Residue swaps in a nanobody against an Hpt domain-containing protein from Mesorhizobium

The target is an Hpt domain-containing protein from Mesorhizobium, and the sequence used here may be only one domain of it. Hpt domains are helical modules that pass phosphate groups along bacterial signalling pathways. Everything reported here about structure and binding is computed, and none of it has been measured.

Target sequence: MISDPWNQIRKRFVERCRGDLHRLRESRSSGAYRDSAETLSVLVAIAHSLAGAGGTLGFPEISSRAVELESLLIEGKIDDRTSAALDQLIQAVETVSDRSD

The binder is a nanobody of 114 residues, numbered here straight along the chain and not by an antibody scheme.

Starting binder sequence: QVQLVESGGGLVQAGGSLRLSCAASGSSFSIFAVGWYRQAPGKQRELVAAIISDGSTAYADSVKGRFTLSRDNAKNTVYLQMNSLKPEDTAVYYCNVGQRKDYWGQGTQVTVSS

Predicted starting complex, target first:
Amino acid sequence: MISDPWNQIRKRFVERCRGDLHRLRESRSSGAYRDSAETLSVLVAIAHSLAGAGGTLGFPEISSRAVELESLLIEGKIDDRTSAALDQLIQAVETVSDRSD
Amino acid sequence: QVQLVESGGGLVQAGGSLRLSCAASGSSFSIFAVGWYRQAPGKQRELVAAIISDGSTAYADSVKGRFTLSRDNAKNTVYLQMNSLKPEDTAVYYCNVGQRKDYWGQGTQVTVSS
């Protein structure tokens, strides 16, 4: 039901995923998080937010991919594993963002 | 395992206010999401409000505009501010982690008199 508070939050999360997808794709394309503490911090914040909200709202794929990316970024492991983790998070967010419901 | 403890209930006149607390016990656990539920005698437990880690909130139509959720991450506590209370808000109020339904605490009684 639209009045169910969890469904209301879930709908807004899906809408937010569309914005986050754009930001994640820009980060992946530019690679600036490798060279800029400010850009890295933004990417960490996105991953952290998606990890928490995704798990709560029934999007475990987003949550697990976001946790993996956040862990690598915080540990300073900025290499091919980080790029792969970002690609997997992008794919998980794409799946949710492309749904019309 | 996270245990949530409800508090802050009581007797209040219609039109009054109460603030309920939902506190996590246990070391270093962060509350990612909390749902507030209520159950009046002879009725099913109903979800009235929800909040997630990024501060996003949502409310059942019956309480929208009167109830406000907030969170204090430093205290691992979620607050439910209930204003303009009505007798039909009388219930035992429960909080729970996310959408979990396999555990419920004692709850906190809210009684609104006319």

The site on the target is mostly helical. It combines a greasy part (P5, W6, I9, T56, L57), a basic part (R10, R12, R16) and a tight patch of small residues (S49, G52, A53), with S3 and D4 in a loop at its edge. In the starting model, W6 is the hub: the binder's A33, L47, A50 and Q99 pack against it, and Y37 hydrogen-bonds to it. In CDR2, I52 packs on I9 and L57, A58 packs on P5, Q8 and I9, and D54 forms a salt bridge with R16. The backbones of T57 and Y59 hydrogen-bond to R12 and Q8. In CDR3, the Q99 side chain hydrogen-bonds to R10 and to the backbone of T56. This design is the first current lead.

The first mutant carries D to N at position 54, in CDR2. For this binder, the swap is predicted to hinder binding, and the lead stays. D54 pairs with the target's R16. Asparagine is similar in size but uncharged, so the likely loss is the salt bridge, although the mutant's own pose is too uncertain to read.

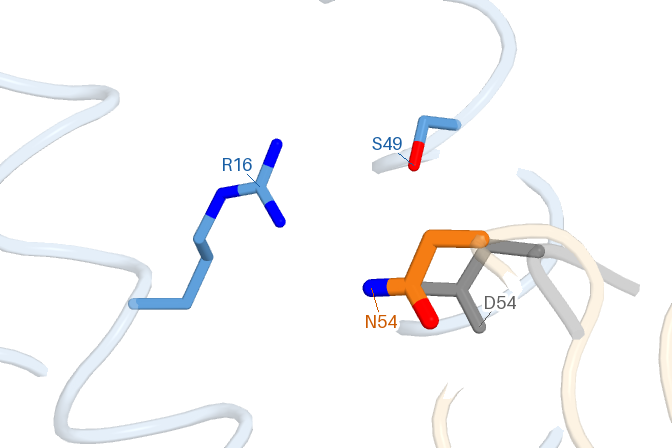
Close-up of D54N, with target residues R16 and S49 drawn; the old side chain is gray, the new one orange and the target blue. Each close-up shows one of several predicted models, with close polar atoms joined by dashes; only those that persist from model to model count as bonds in the text.

The next mutant carries I to R at position 31, in CDR1. Where this swap is made, the binder's predicted affinity is preserved, and the lead is kept. I31 has no steady contact with the target, and R31 only grazes H48, A51, G52, T56 and E70. With little lost and little gained, a flat result is unsurprising.

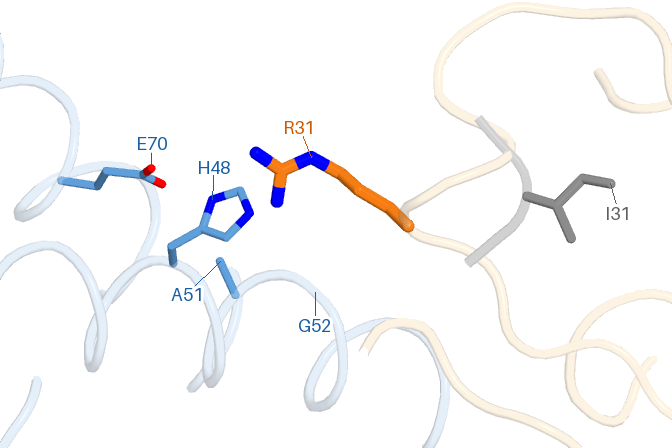
Close-up of I31R, with the old binder laid onto the new pose and target residues H48, A51, G52 and E70 drawn.

Another mutant carries A to N at position 58, in CDR2. In this model, the swap appears to leave the binder much worse at binding the target, and it is dropped. A58 packs on P5, Q8 and I9. Asparagine is larger and polar, which probably suits this close contact poorly, but no reliable pose shows where it goes.

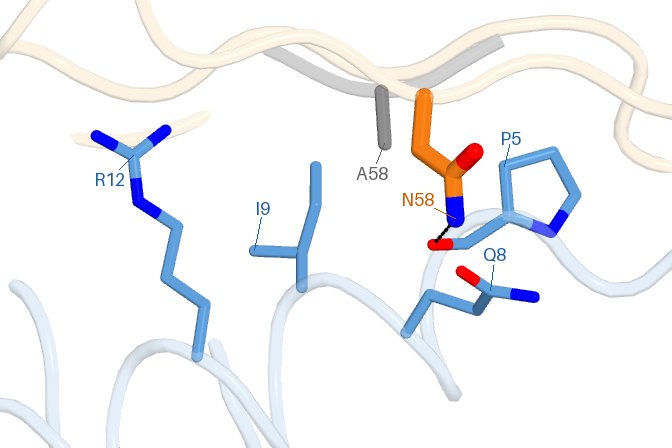
Close-up of A58N, with target residues P5, Q8, I9 and R12 drawn.

The following mutant carries G to R at position 35, at the end of CDR1. For this binder, the swap is predicted to hinder binding severely, and the lead is unchanged. G35 makes only light contact with W6. A long, charged arginine is probably too big for that spot, though its modelled position is not trustworthy.

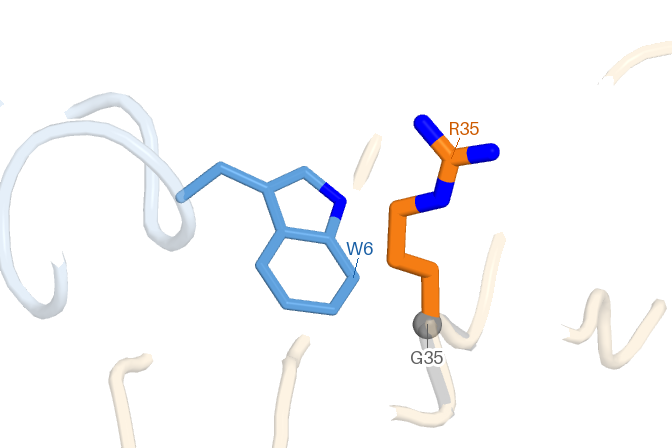
Close-up of G35R, with the variant laid onto the earlier design's pose and target residue W6 drawn.

In CDR2, a mutant carries S to F at position 56. Where this swap is made, the binder's predicted affinity is preserved, and the lead stays in place. S56 just brushes I9, whereas F56 packs on both I9 and R12. The neighbouring T57 loses its backbone hydrogen bond to R12, so a gain and a loss may cancel.

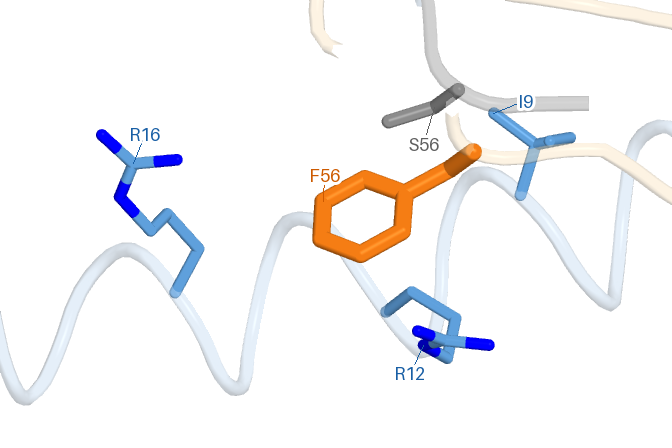
Close-up of S56F, with target residues I9, R12 and R16 drawn.

The next mutant combines four swaps: S to T at position 53, T to P at 57, A to K at 58 and G to A at 98. In this model, the set appears to leave the binder far worse at binding the target, and none is carried forward. S53 lightly touches G52 and A53, and G98 lightly touches W6 and T56. T57 supplies the backbone bond to R12, and A58 packs on P5, Q8 and I9. Lysine's bulk at 58 is a plausible problem, but the four effects cannot be separated.

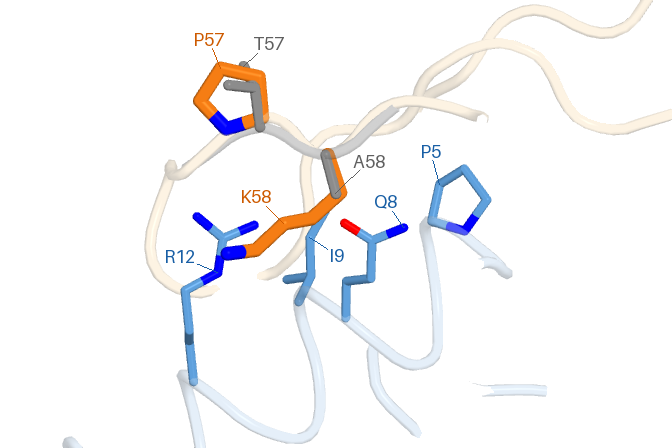
Close-up of A58K and T57P, with the variant laid onto the earlier design's pose and target residues P5, Q8, I9 and R12 drawn.

At the far end of CDR2, a mutant carries Y to H at position 59. For this binder, the swap is predicted to hinder binding, and the lead is retained. Y59 holds Q8 through its backbone, which any residue could in principle do. The contacts therefore do not explain the loss, and the mutant's pose is too unsure to help.

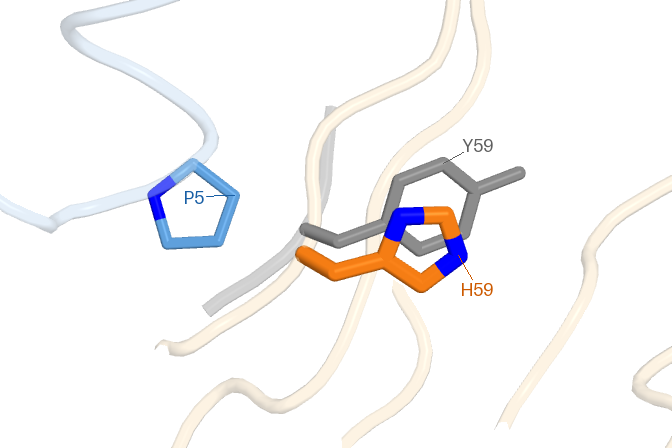
Close-up of Y59H, with target residue P5 drawn.

Position 56 is changed again, this time from S to D. Where this swap is made, the binder's predicted affinity climbs, and the mutant becomes the current lead. S56 only brushes I9, while D56 forms a salt bridge with R12. An acid facing this basic part of the target is the likely reason.

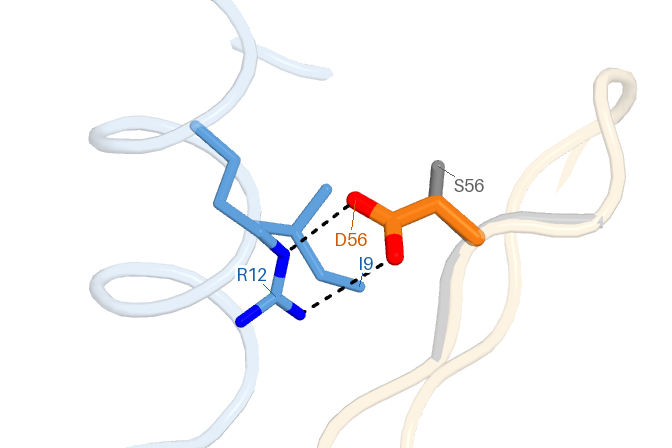
Close-up of S56D, with target residues I9 and R12 drawn.

From that lead, a mutant combines A to H at position 33, D to W at 56, T to F at 57 and Y to I at 59. In this model, the set appears to leave the binder far worse at binding the target, and the lead keeps D56. A33 packs on W6 and T56, D56 pairs with R12, and the backbones of T57 and Y59 bond to R12 and Q8. Tryptophan cannot replace the acid's charge, which may account for part of the drop; the remainder cannot be assigned.

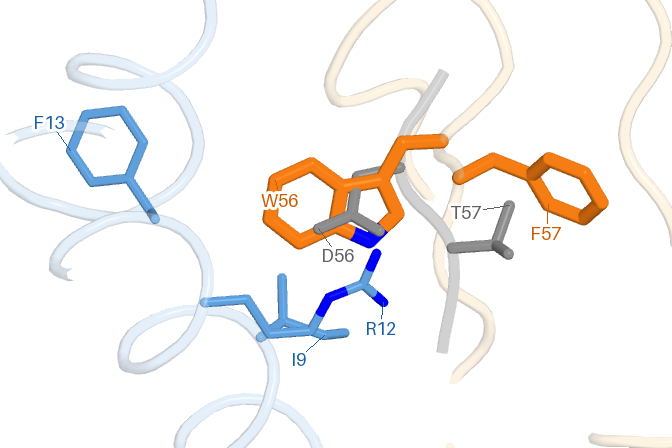
Close-up of D56W and T57F, with target residues I9, R12 and F13 drawn.

A further mutant combines G to K at position 35, I to T at 52, D to E at 54 and A to L at 58. For this binder, the set is predicted to hinder binding severely, and it is discarded. The old residues give light contact with W6, packing on I9 and L57, the salt bridge to R16, and packing on P5, Q8 and I9. Added bulk at 35 and 58 is a reasonable suspect, but the swaps are not isolated and the new pose is unreliable.

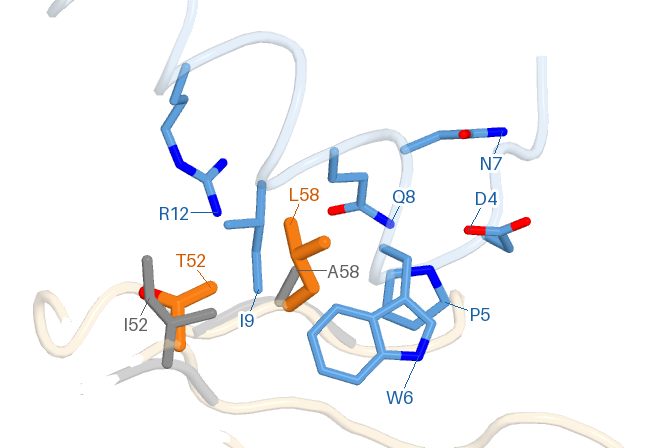
Close-up of A58L and I52T, with the variant laid onto the earlier design's pose and target residues D4, P5, W6, N7, Q8, I9 and R12 drawn.

In CDR3, a mutant carries Q to G at position 99. Where this swap is made, the binder's predicted affinity slips, and the lead remains. Q99 packs on W6 and hydrogen-bonds through its side chain to R10 and to the backbone of T56. G99 only skims T56. I52 newly packs on W6, but that seems not to make up for the missing side chain.

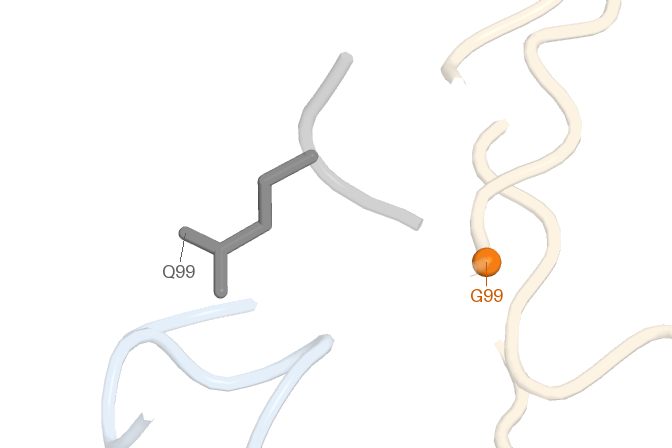
Close-up of Q99G, with the old binder laid onto the new pose; no target residue is close enough to be drawn.

Next comes A to P at position 58. In this model, the swap appears to leave the binder much worse at binding the target, and A58 stays in the lead. Alanine packs closely on P5, Q8 and I9. Proline is also nonpolar but bulkier and more rigid, so shape is the likelier difficulty, though its pose is not dependable.

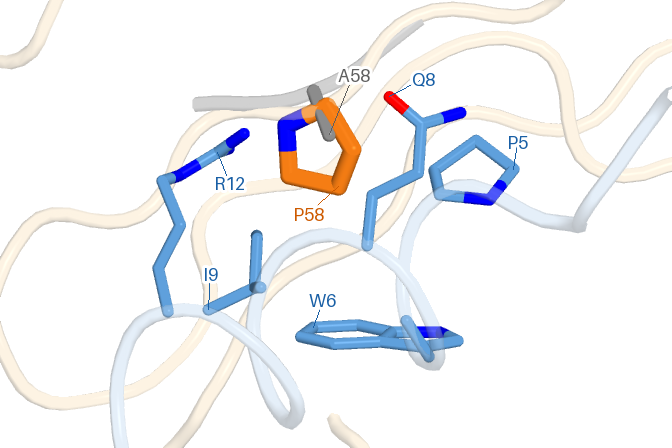
Close-up of A58P, with the variant laid onto the earlier design's pose and target residues P5, W6, Q8, I9 and R12 drawn.

Back at position 35, a mutant carries G to S. For this binder, the swap is predicted to help binding, and the mutant becomes the current lead. G35 only grazes W6, while S35 packs on it, and I52 now reaches W6 too. In exchange, A33 loses its packing on W6 and Y37 its hydrogen bond. A small side chain probably adds contact here without crowding.

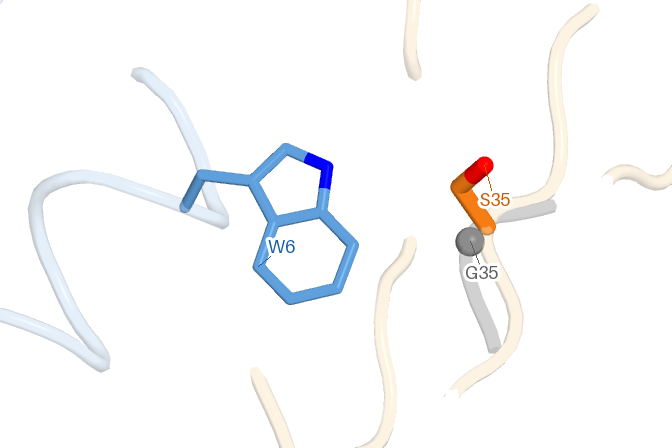
Close-up of G35S, with target residue W6 drawn.

In the new lead, a mutant carries I to Q at position 52. Where this swap is made, the binder's predicted affinity slips, and the lead keeps I52. Isoleucine packs on W6, I9 and L57. Glutamine keeps I9 and adds A53 and T56 but loses W6 and L57, while A33 packs on W6 again. A polar side chain is probably a poorer match for this greasy surface.

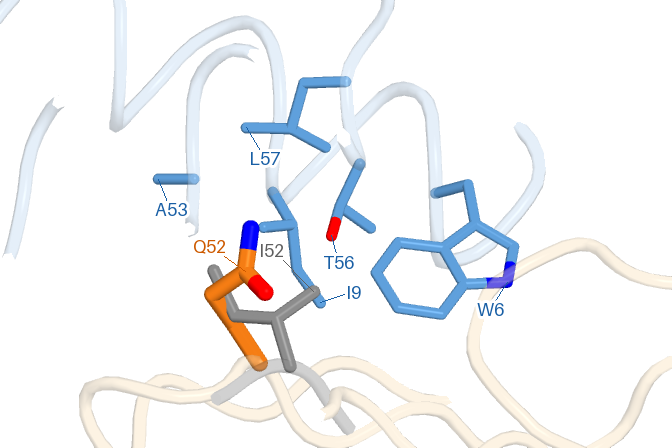
Close-up of I52Q, with target residues W6, I9, A53, T56 and L57 drawn.

Another mutant combines S to G at position 35, I to L at 52, G to K at 98 and Q to G at 99. In this model, the set appears to leave the binder far worse at binding the target, and the lead stands. G35 falls back to light contact with W6, L52 packs on I9 and T56 but not on W6 or L57, and G99 has no steady contact. K98 and A33 do pack on W6. Loss of the Q99 side chain probably contributes, since that swap alone is also predicted to be harmful, but the other shares are unknown.

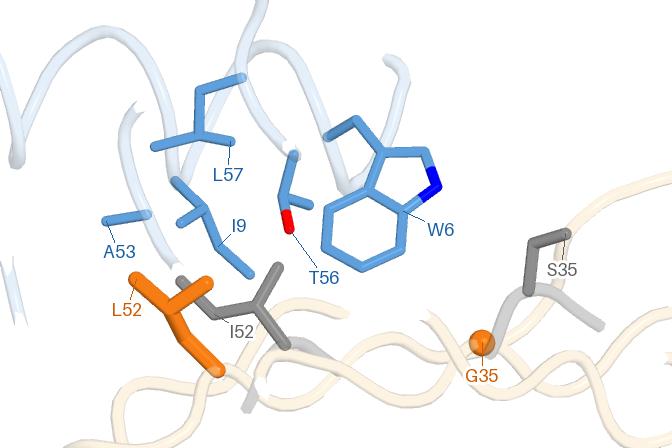
Close-up of I52L and S35G, with target residues W6, I9, A53, T56 and L57 drawn.

Position 59 returns with Y to Q. For this binder, the swap is predicted to be binding-neutral, and the lead is not replaced. The backbone hydrogen bond to Q8 is present before and after, which fits a contact that does not rely on the side chain.

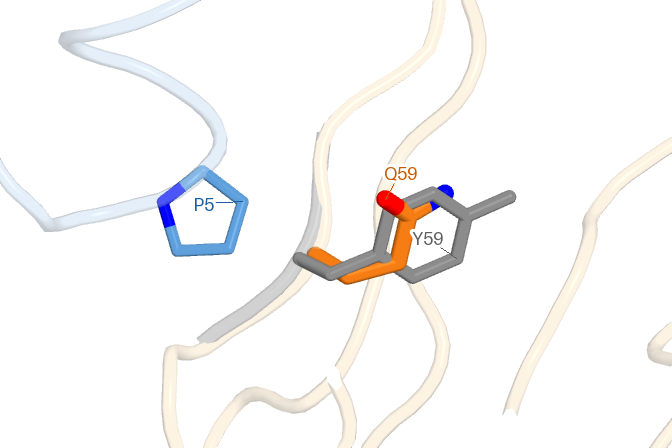
Close-up of Y59Q, with target residue P5 drawn.

The next mutant combines F to W at position 32, A to G at 33, T to S at 57 and A to G at 58. Where these swaps are made, the binder's predicted affinity climbs, and all four pass into the new lead. W32 lightly touches T56, where F32 had no steady contact. G33 gains a backbone hydrogen bond to T56, and S57 keeps the one to R12. G58 gives up packing for light contact with P5, Q8, I9 and R12, and I52 trades W6 for T56. The new bond at 33 may help, but the credit belongs to the group.

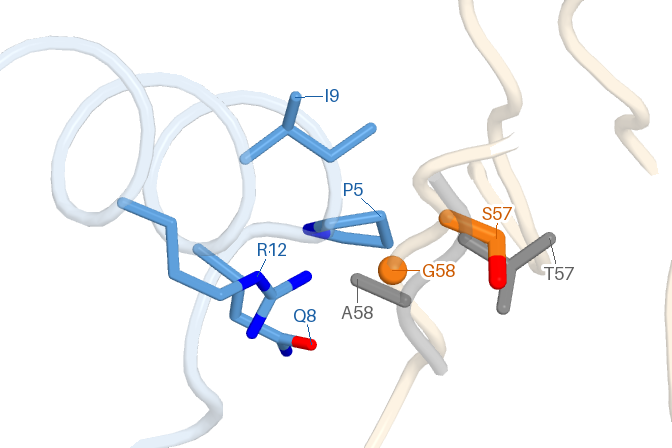
Close-up of A58G and T57S, with target residues P5, Q8, I9 and R12 drawn.

From this lead, a mutant combines W to Y at position 32, S to Y at 57, G to L at 58 and Q to M at 99. In this model, the set appears to leave the binder far worse at binding the target, and it is not adopted. Before the change, W32 and G58 make light contacts, S57 bonds to R12 through its backbone, and Q99 packs on W6 and bonds to the backbone of T56. Methionine lacks glutamine's amide, and leucine adds bulk at 58. Either could matter, but the pose is too uncertain to divide the blame.

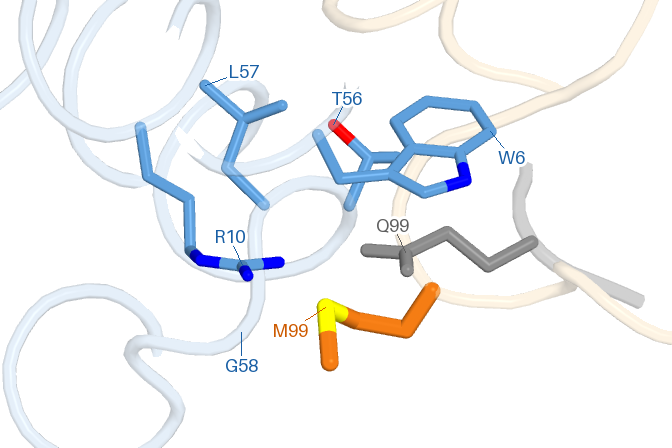
Close-up of Q99M, with target residues W6, R10, T56, L57 and G58 drawn.

The best design overall is therefore the lead carrying W32, G33, S35, D56, S57 and G58. It is predicted to bind far better than the starting design, with moderate confidence in its modelled interface.

Final binder sequence: QVQLVESGGGLVQAGGSLRLSCAASGSSFSIWGVSWYRQAPGKQRELVAAIISDGDSGYADSVKGRFTLSRDNAKNTVYLQMNSLKPEDTAVYYCNVGQRKDYWGQGTQVTVSS

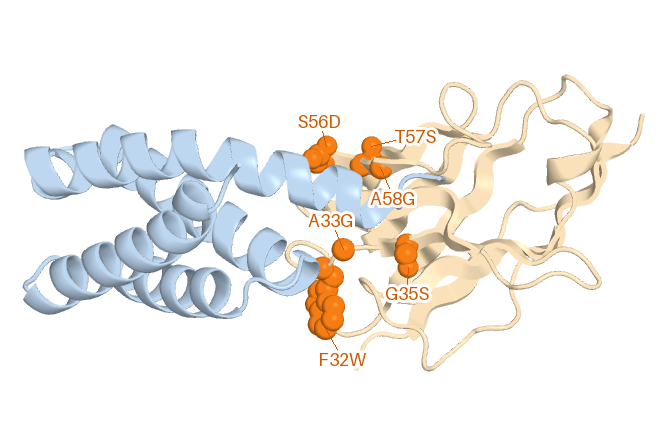
The whole final complex, with the target in pale blue, the binder in pale orange and the side chains that differ from the start as orange spheres.

Taken together, the predictions favor a binder that pairs acids with the target's arginines and fits small and greasy side chains around W6. Position 54 should stay aspartate for R16: losing the charge is predicted to hurt, and glutamate appears only in a failed group. Position 56 also favors aspartate, for R12; phenylalanine there is merely neutral.

Around the greasy surface, position 52 favors isoleucine over polar glutamine, while leucine and threonine are tested only in failed groups. Position 35 wants something small, with serine ahead of glycine and arginine strongly disfavored. Position 58 also wants little bulk. Asparagine and proline fail there alone, lysine and leucine fail in company, and glycine is accepted within a successful group. In CDR3, position 99 favors glutamine, whose side chain packs on W6 and bonds to the backbone of T56.

Positions 33, 57 and 59 meet the target through their backbones in the final model. Glycine at 33 and serine at 57 come from the successful group, so their separate worth is unknown. At 59, glutamine matches tyrosine but histidine does not, so a backbone contact is no license for any side chain. Above all, the predictions advise against bulk at 35 and 58, and against giving up the acids at 54 and 56 or the glutamine at 99.